# Nanobody substitutions at the surface of a RelE/ParE family toxin

A phenylalanine on a strand, lying beside a group of helical leucines, was the most distinctive residue of the site studied here. The target was a type II toxin-antitoxin system RelE/ParE family toxin from *Lautropia mirabilis*, possibly a single domain of it, and the binder was a nanobody. All structures and effects on binding described here were computed, and none was measured.

Target sequence: MKRKTLKVVYSQAAVESISDIVSYCRREFGVSVGRRVRAEFDAVRLLLAQFHYLCPTIERGSVYRKFITAGKNTIVYRFDPIGTEDRILIVAVFSAGTNIDYSDIID

Starting nanobody: EVKLVESGGGLVQPGGSLRLSCAASGSLYDLAIIGWYRQTPGKQRDLVADIIAQTFKNYGDSVKGRFTISRDNTKNTVYLQMNSLKPEDTAVYYCYGMDVKENEYWGQGTQVTVSS

Backbone model:
């Protein structure tokens, strides 16, 4: 069966958070752990390109959804129909153990 | 390059169970998608089950509730537990993987036959 895929784009904040998480993991646990964490984020891109609609919303009625990685990092995203091409916008990434205040997520 | 080797296929009566295994030659962490497709003669391969991003499990409609996919990262092996088997589950079952660069990998296939 042919998989429907969408373009996935990242906010500046999400790019910076991912870089910080990967760098932290590389420093504290070694290069191989850092590479696995980066591969984990890359795999979530593929998940969201195909199955964005299956992850739970951050709260009832919200346009934002979340996915929690195996490493317990939280990816917040939305479906973005602006323009001529539908896409997935990853708006924020939070490291494991963060108390997330979703009211701060404005794109 | 990743090699995928299936095992566990065979002949089983309706209502029976089988467990398929797929051993990967490298780390399962390098596979963004790992899972199972099946094919009957003259038809395209259909998704049976996969795991995306280590934790997100996805099942074909005809197997939901009967089949369970799982993975063991220490053994670099993915499993398909098939319960309540029906004659329409008869097919060649292929292990499937995709890395983050979207390169696809297929096993050689293992035959599952459900017949009285």
């Amino acid at each position: 069966m042919k998989r429907k895929t969408l373009k996935v784009v990242y906010s500046q904040a999400a790019v910076e958070s991912i870089s910080d998480i990967v760098s932290y993991c590389r420093r504290e646990f070694g290069v191989s752990v850092g590479r696995r964490v980066r591969a984990e984020f890359d795999a979530v891109r593929l998940l969201l390109a195909q199955f964005h609609y299956l992850c739970p919303t951050i709260e009832r009625g919200s346009v934002y959804r979340k996915f929690i990685t195996a490493g317990k990092n939280t990816i917040v995203y939305r479906f973005d129909p602006i323009g001529t091409e539908d896409r997935i916008l990853i708006v924020a990434v939070f490291s494991a153990g963060t108390n997330i205040d979703y009211s701060d997520i404005i794109d | 390059e990743v090699k995928l080797v299936e095992s566990g296929g065979g002949l089983v009566q309706p209502g029976g169970s089988l467990r398929l295994s797929c051993a990967a030659s490298g780390s399962l962490y390098d596979l963004a998608i790992i899972g199972w497709y099946r094919q009957t003669p003259g038809k395209q391969r259909d998704l049976v089950a996969d795991i995306i991003a280590q934790t997100f499990k996805n099942y074909g409609d005809s197997v939901k509730g009967r089949f369970t996919i799982s993975r063991d990262n220490t053994k670099n092996t993915v499993y398909l537990q098939m319960n309540s088997l029906k004659p329409e589950d008869t097919a060649v079952y292929y292990c499937y993987g995709m890395d983050v660069k979207e390169n696809e990998y297929w096993g050689q296939g293992t035959q599952v036959t459900v017949s009285s």

Residues are numbered sequentially along each chain, without an antibody numbering scheme. In the starting model, the nanobody's CDR2 loop covered the toxin's Leu47, Phe51, Leu54, Phe67 and Ala70. CDR1 met the toxin's Arg36 and Ala43, while CDR3 reached Asp42, Arg45 and Leu46. Each mutant was made from the best design up to that point, the incumbent, and compared with it.

## The CDR2 tip and the helical face

Changing glutamine 54 to glycine in CDR2 was predicted to impair binding severely. Gln54 had rested against the toxin's Ala70, whereas glycine made no lasting contact, and the nanobody's Phe56 also lost touch with target Phe67. Glycine removes the side chain and loosens the backbone, either of which could have unsettled the loop.

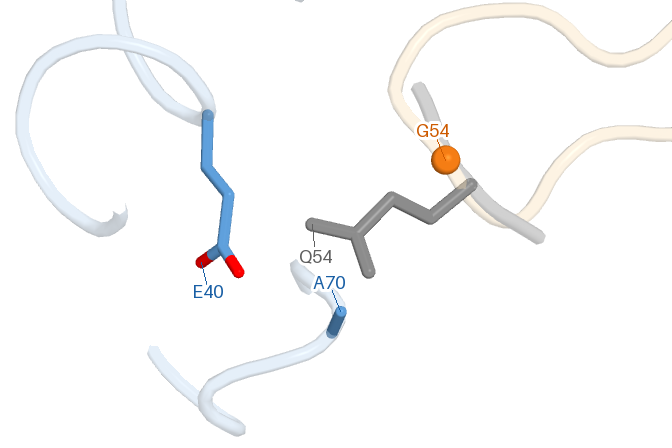
Glutamine 54 to glycine near target Glu40 and Ala70, with the old side chain gray, the new one orange and target residues blue. Here and below, any dashes link polar atoms that lie close in one sampled model; the text follows the consensus of the predictions, so the two can differ.

A mutant combining tyrosine 29 to tryptophan, aspartate 50 to tryptophan and glutamate 102 to valine was predicted to be highly damaging. Tyr29 had lain against the toxin's Arg36, Asp50 had formed a salt bridge with Arg3, and Glu102 had paired with Arg45 while touching Leu46. The mutant could not be placed reliably on the target. Removing acidic partners of the toxin's arginines was a plausible cause, but no substitution could be singled out.

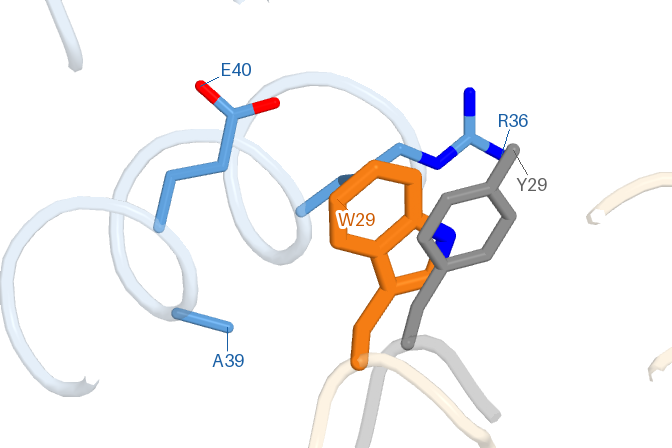
Tyrosine 29 to tryptophan, with target Arg36, Ala39 and Glu40.

Valine 100 to lysine, in CDR3, was expected to weaken binding greatly. Val100 had sat against the toxin's Asp42, and lysine might have seemed a natural partner for that acid, yet no dependable complex emerged. The long, charged side chain may have lacked room beside a helix that also carried several arginines.

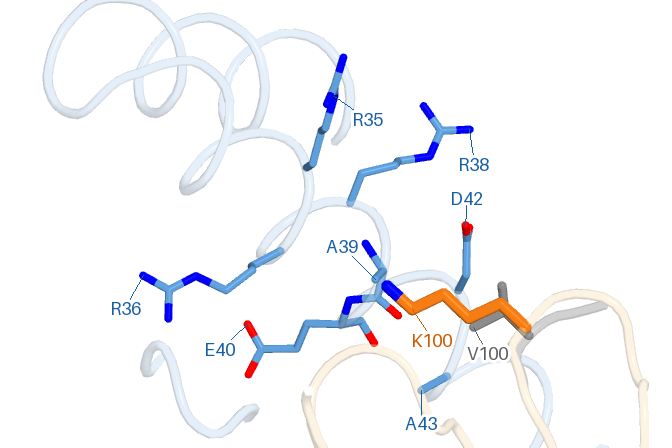
Valine 100 to lysine, laid onto the earlier design's pose, with target residues including Arg38, Ala39, Asp42 and Ala43.

For methionine 98 to tryptophan, the prediction was a steep loss of binding. Met98, in CDR3, had only grazed the toxin's Leu46, and the mutant's position on the target was uncertain. A rigid indole probably could not adapt to a space that suited flexible methionine.

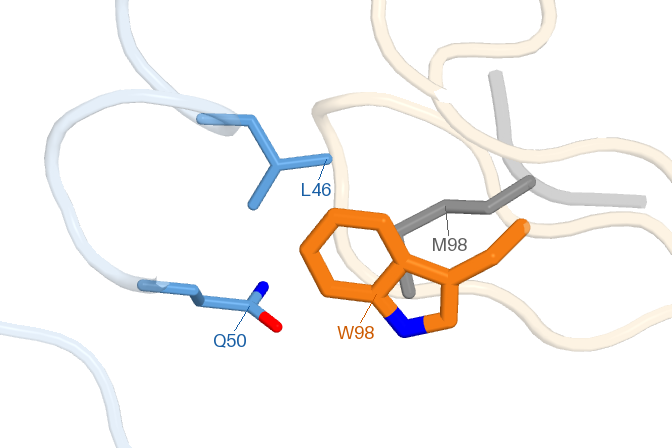
Methionine 98 to tryptophan, with target Leu46 and Gln50.

Replacing glutamine 54 with tyrosine was predicted to impair binding. The ring lay against the toxin's Glu40 instead of Ala70. The nanobody's Ala53 gained target Leu47, but both it and Phe56 parted from Phe67. As with glycine, the loop seemed to sit less well against the strand once glutamine was gone.

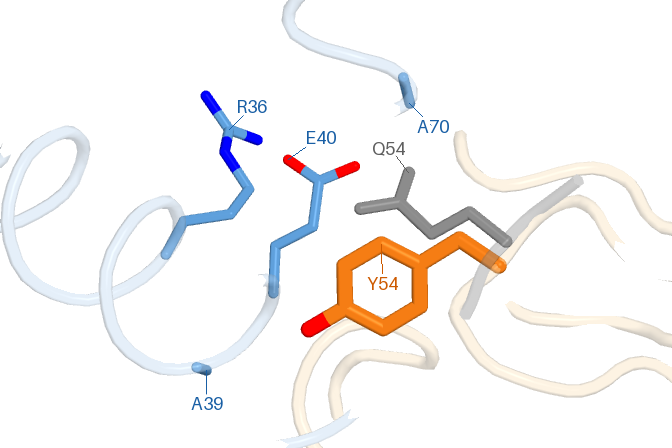
Glutamine 54 to tyrosine, with target Arg36, Ala39, Glu40 and Ala70.

Together, glutamine 54 to glycine, threonine 55 to valine and lysine 57 to isoleucine were predicted to be very damaging. Val55 kept threonine's contact with the toxin's Ala70 and added Phe67, but Gly54 had no stable partner, nor did either residue at position 57. The nanobody's Ala53 lost target Val44 and Phe67, and Phe56 also lost Phe67. Glycine alone had been harmful and may have sufficed to explain this result. The starting design remained the incumbent.

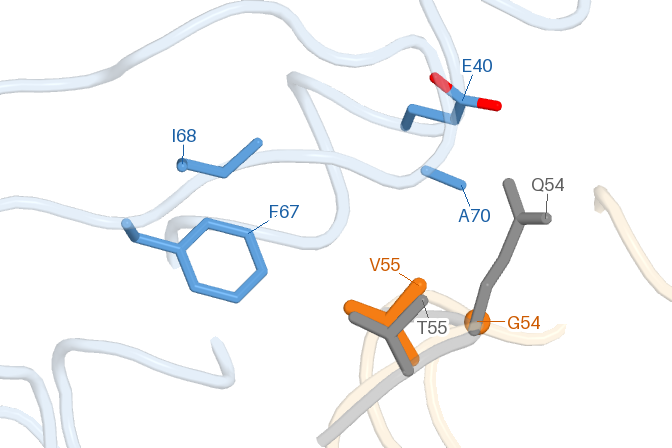
Threonine 55 to valine and glutamine 54 to glycine, with target Glu40, Phe67, Ile68 and Ala70.

## The surroundings of the toxin's Leu46

The combination of lysine 57 to isoleucine, asparagine 58 to arginine and valine 100 to alanine was predicted to improve binding, and this mutant became the incumbent. Ala100 stayed against the toxin's Asp42 and added a backbone hydrogen bond to Arg45, while the nanobody's Ala32, Ile33 and Met98 closed in on Leu46. Arg58 preserved asparagine's contact with target Phe51, although it brought positive charge near Arg3, and position 57 still had no consistent partner. The nanobody's Asp50 lost its salt bridge to Arg3, and Phe56 left Phe51. A smaller residue at 100 may have allowed a closer approach to the helix, but the gain belonged to the set as a whole.

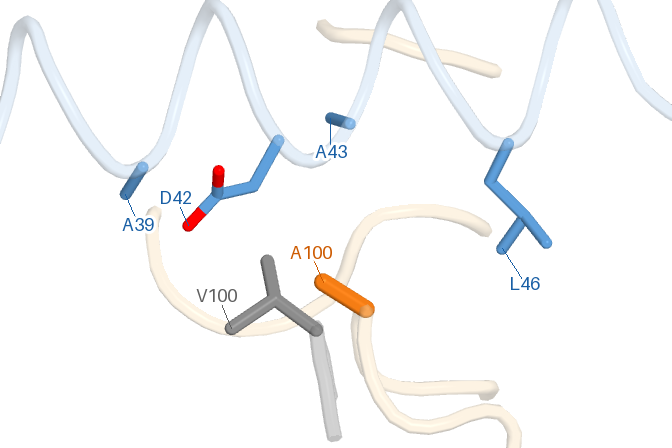
Valine 100 to alanine, with target Ala39, Asp42, Ala43 and Leu46.

Aspartate 99 to threonine was predicted to be advantageous and was carried forward. Both residues at this CDR3 position merely brushed the toxin's Leu46, so the contacts did not explain the gain. An effect on loop shape or local charge was possible.

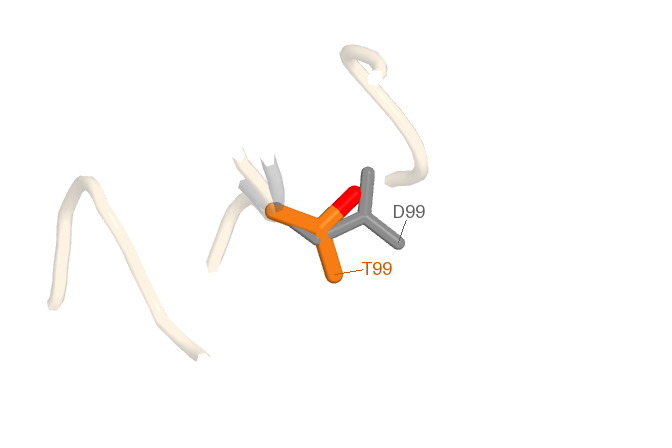
Aspartate 99 to threonine, with no target residue close enough to be drawn.

Modelled binding fell sharply with aspartate 30 to leucine, alanine 32 to tryptophan and glutamate 102 to methionine. Asp30 had been at the fringe of the toxin's Ala39, Ala32 had fitted against Ala43, and Glu102 had touched Leu46. No trustworthy arrangement was found for the mutant. Tryptophan may have crowded the spot where two alanines had met, although the loss of acidic side chains could also have mattered.

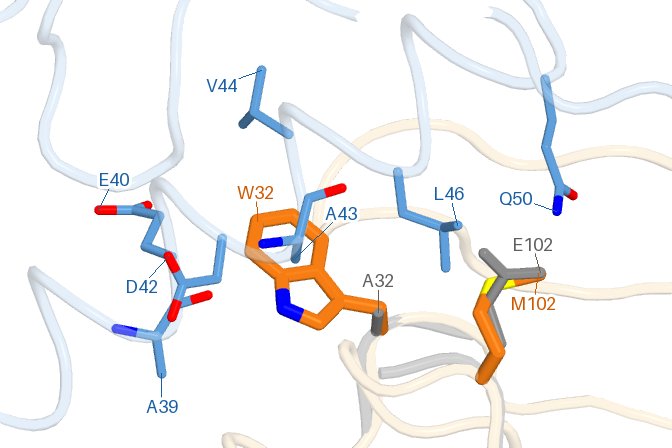
Alanine 32 to tryptophan and glutamate 102 to methionine, laid onto the earlier design's pose, with target residues including Ala39, Ala43 and Leu46.

## CDR2 and the patch around the toxin's Phe67

A mutant carrying isoleucine 52 to leucine, phenylalanine 56 to isoleucine and arginine 58 to tyrosine was predicted to impair binding heavily. Leu52 retained the toxin's Leu47 and Phe51, and Ile56 retained Leu47 and Phe67 but not Leu54. Tyr58 gave up arginine's contact with Phe51 and found no replacement, while the nanobody's Ala53 lost target Val44. Relief of the like-charge approach to the toxin's Arg3 apparently did not make up for the thinner hydrophobic coverage.

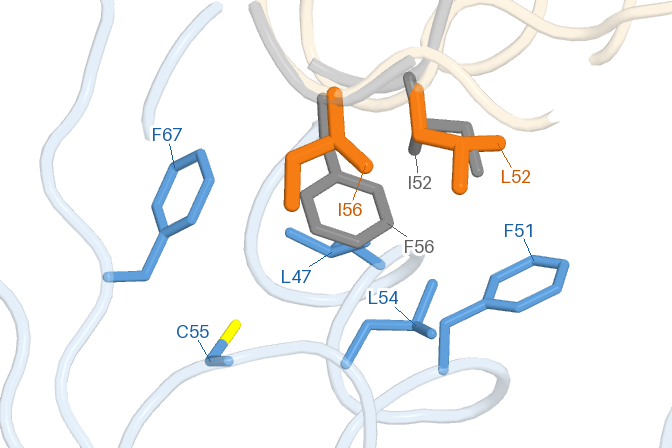
Phenylalanine 56 to isoleucine and isoleucine 52 to leucine, with target Leu47, Phe51, Leu54 and Phe67.

Threonine 55 to aspartate was predicted to be strongly damaging. Aspartate still touched the toxin's Ala70, but the nanobody's Gln54 no longer did, and Ala53 withdrew from target Phe67. A carboxylate is costly to shield from water, and it probably suited this nonpolar edge poorly.

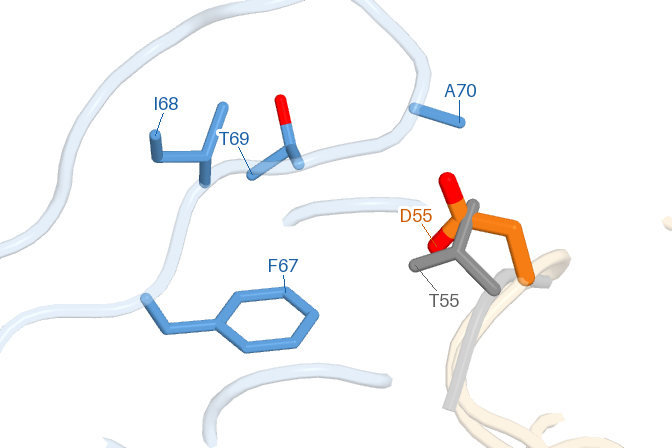
Threonine 55 to aspartate, with target Phe67, Ile68, Thr69 and Ala70.

Glutamine 54 to glycine, now made in the current incumbent, brought a large predicted loss of binding. The contact with the toxin's Ala70 disappeared again, and this time the nanobody's Phe56 lost target Leu47. The recurrence suggested that Gln54 helped to position its neighbours.

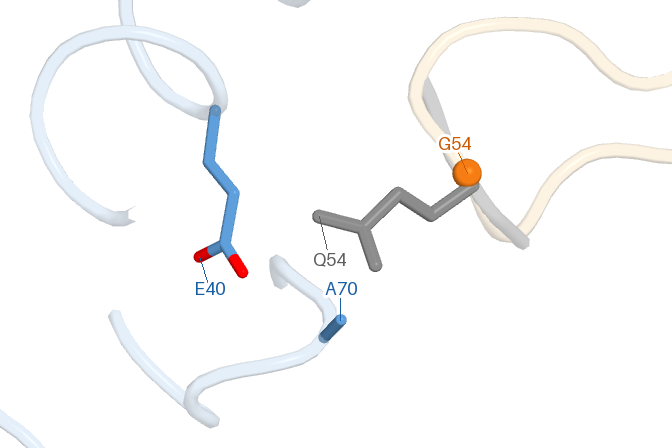
Glutamine 54 to glycine, with target Glu40 and Ala70.

On its own, phenylalanine 56 to isoleucine was predicted to improve binding, giving a new incumbent. Isoleucine kept the toxin's Leu47 and Phe67 and relinquished Leu54, which the nanobody's Arg58 took up. Ile33 also reached target Phe51, although Ala53 lost Val44. The compact, branched side chain may have let nearby residues settle onto the patch. The earlier loss with Ile56 therefore pointed to Leu52, Tyr58 or the combination, rather than to isoleucine itself.

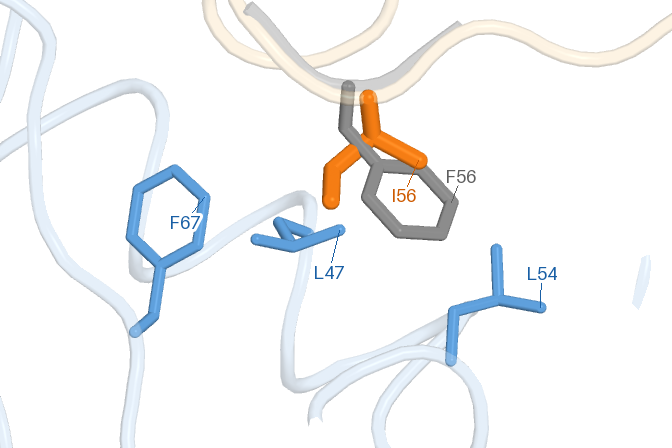
Phenylalanine 56 to isoleucine, with target Leu47, Leu54 and Phe67.

## The hydrophobic centre and the charged rim

Alanine 53 to serine, isoleucine 56 to tyrosine and glutamate 104 to lysine were jointly predicted to be severely damaging. Ala53 had nestled among the toxin's Ala43, Leu47 and Phe67, Ile56 had shared Leu47 and Phe67, and Glu104 had lain against Lys2. The mutant had no well-defined placement. Hydroxyl groups in a nonpolar patch and a lysine facing another lysine were all plausible liabilities, but their effects could not be separated.

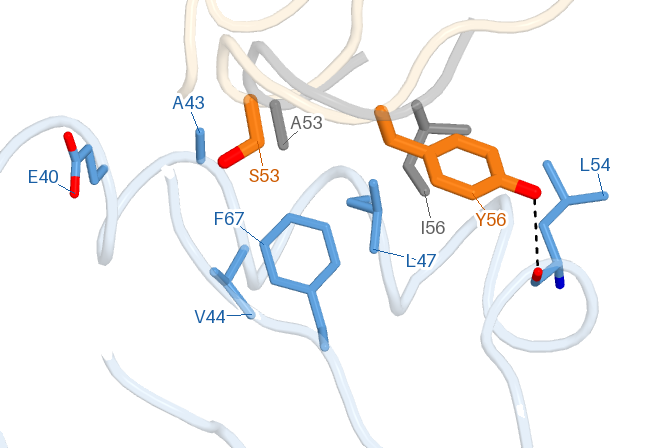
Alanine 53 to serine and isoleucine 56 to tyrosine, with target residues including Ala43, Leu47 and Phe67.

Substituting tyrosine 29 to lysine in CDR1 was expected to impair binding greatly. Tyr29 had both leaned on the toxin's Arg36 and hydrogen-bonded to it. Lysine kept the contact but exchanged the hydrogen bond for a likely repulsion between positive charges, and the nanobody's Ala53 lost target Ala43.

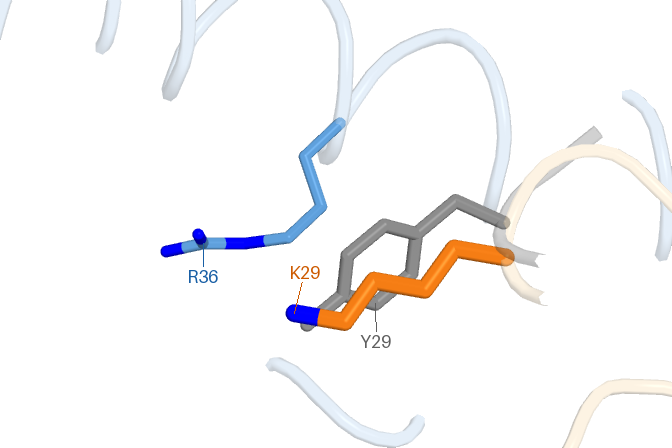
Tyrosine 29 to lysine, with target Arg36.

Asparagine 103 to glutamate was predicted to be tolerated, with binding essentially unchanged, and the incumbent was kept. Neither side chain at this CDR3 position engaged the toxin consistently. A hydrogen bond appeared between the nanobody's framework Tyr37 and target Arg3 without evident benefit.

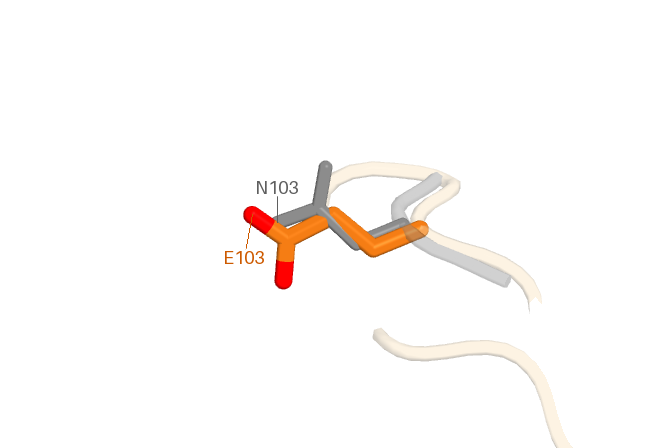
Asparagine 103 to glutamate, with no target residue close enough to be drawn.

## The interface as a whole

The best design carried phenylalanine 56 to isoleucine, lysine 57 to isoleucine, asparagine 58 to arginine, aspartate 99 to threonine and valine 100 to alanine. Its interface was modelled with confidence, and its predicted binding was far better than that of the starting nanobody.

Final nanobody: EVKLVESGGGLVQPGGSLRLSCAASGSLYDLAIIGWYRQTPGKQRDLVADIIAQTIIRYGDSVKGRFTISRDNTKNTVYLQMNSLKPEDTAVYYCYGMTAKENEYWGQGTQVTVSS

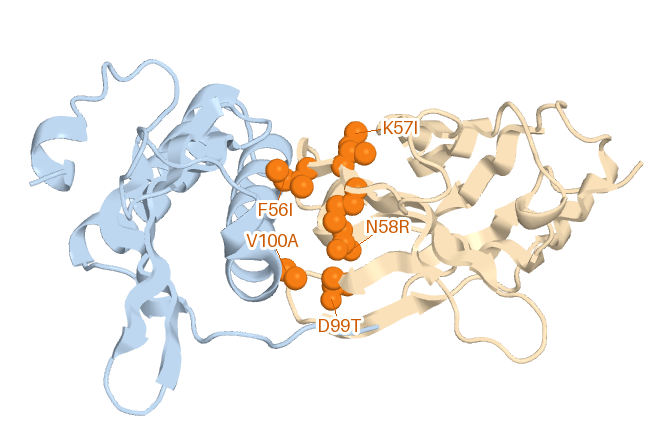
The whole final complex, with the target pale blue, the binder pale orange and side chains that differ from the start as orange spheres.

The predictions favored close, nonpolar coverage of the toxin's Leu46, Leu47, Phe51 and Phe67. The nanobody supplied this through alanines at 32 and 53, isoleucines at 33, 52 and 56, and flexible Met98, with Arg58 extending over target Phe51 and Leu54. Beside the toxin's Ala70, the preferred binder residues were Gln54 and uncharged Thr55. At the rim, the models favored binder Tyr29 against target Arg36 and retained Glu102 as a partner for Arg45. They also kept a small residue at binder position 100 beside target Asp42, and preferred threonine to aspartate at 99.

The clearest binder substitutions to avoid were glycine or tyrosine at 54, aspartate at 55, tryptophan at 98, and lysine at 29 or 100. Tryptophan at 32 and hydroxyl groups at 53 and 56 were suspect only as parts of combined mutants. Overall, the predictions favored modestly sized side chains fitted closely to the hydrophobic patch, without added positive charge beside the toxin's helical arginines.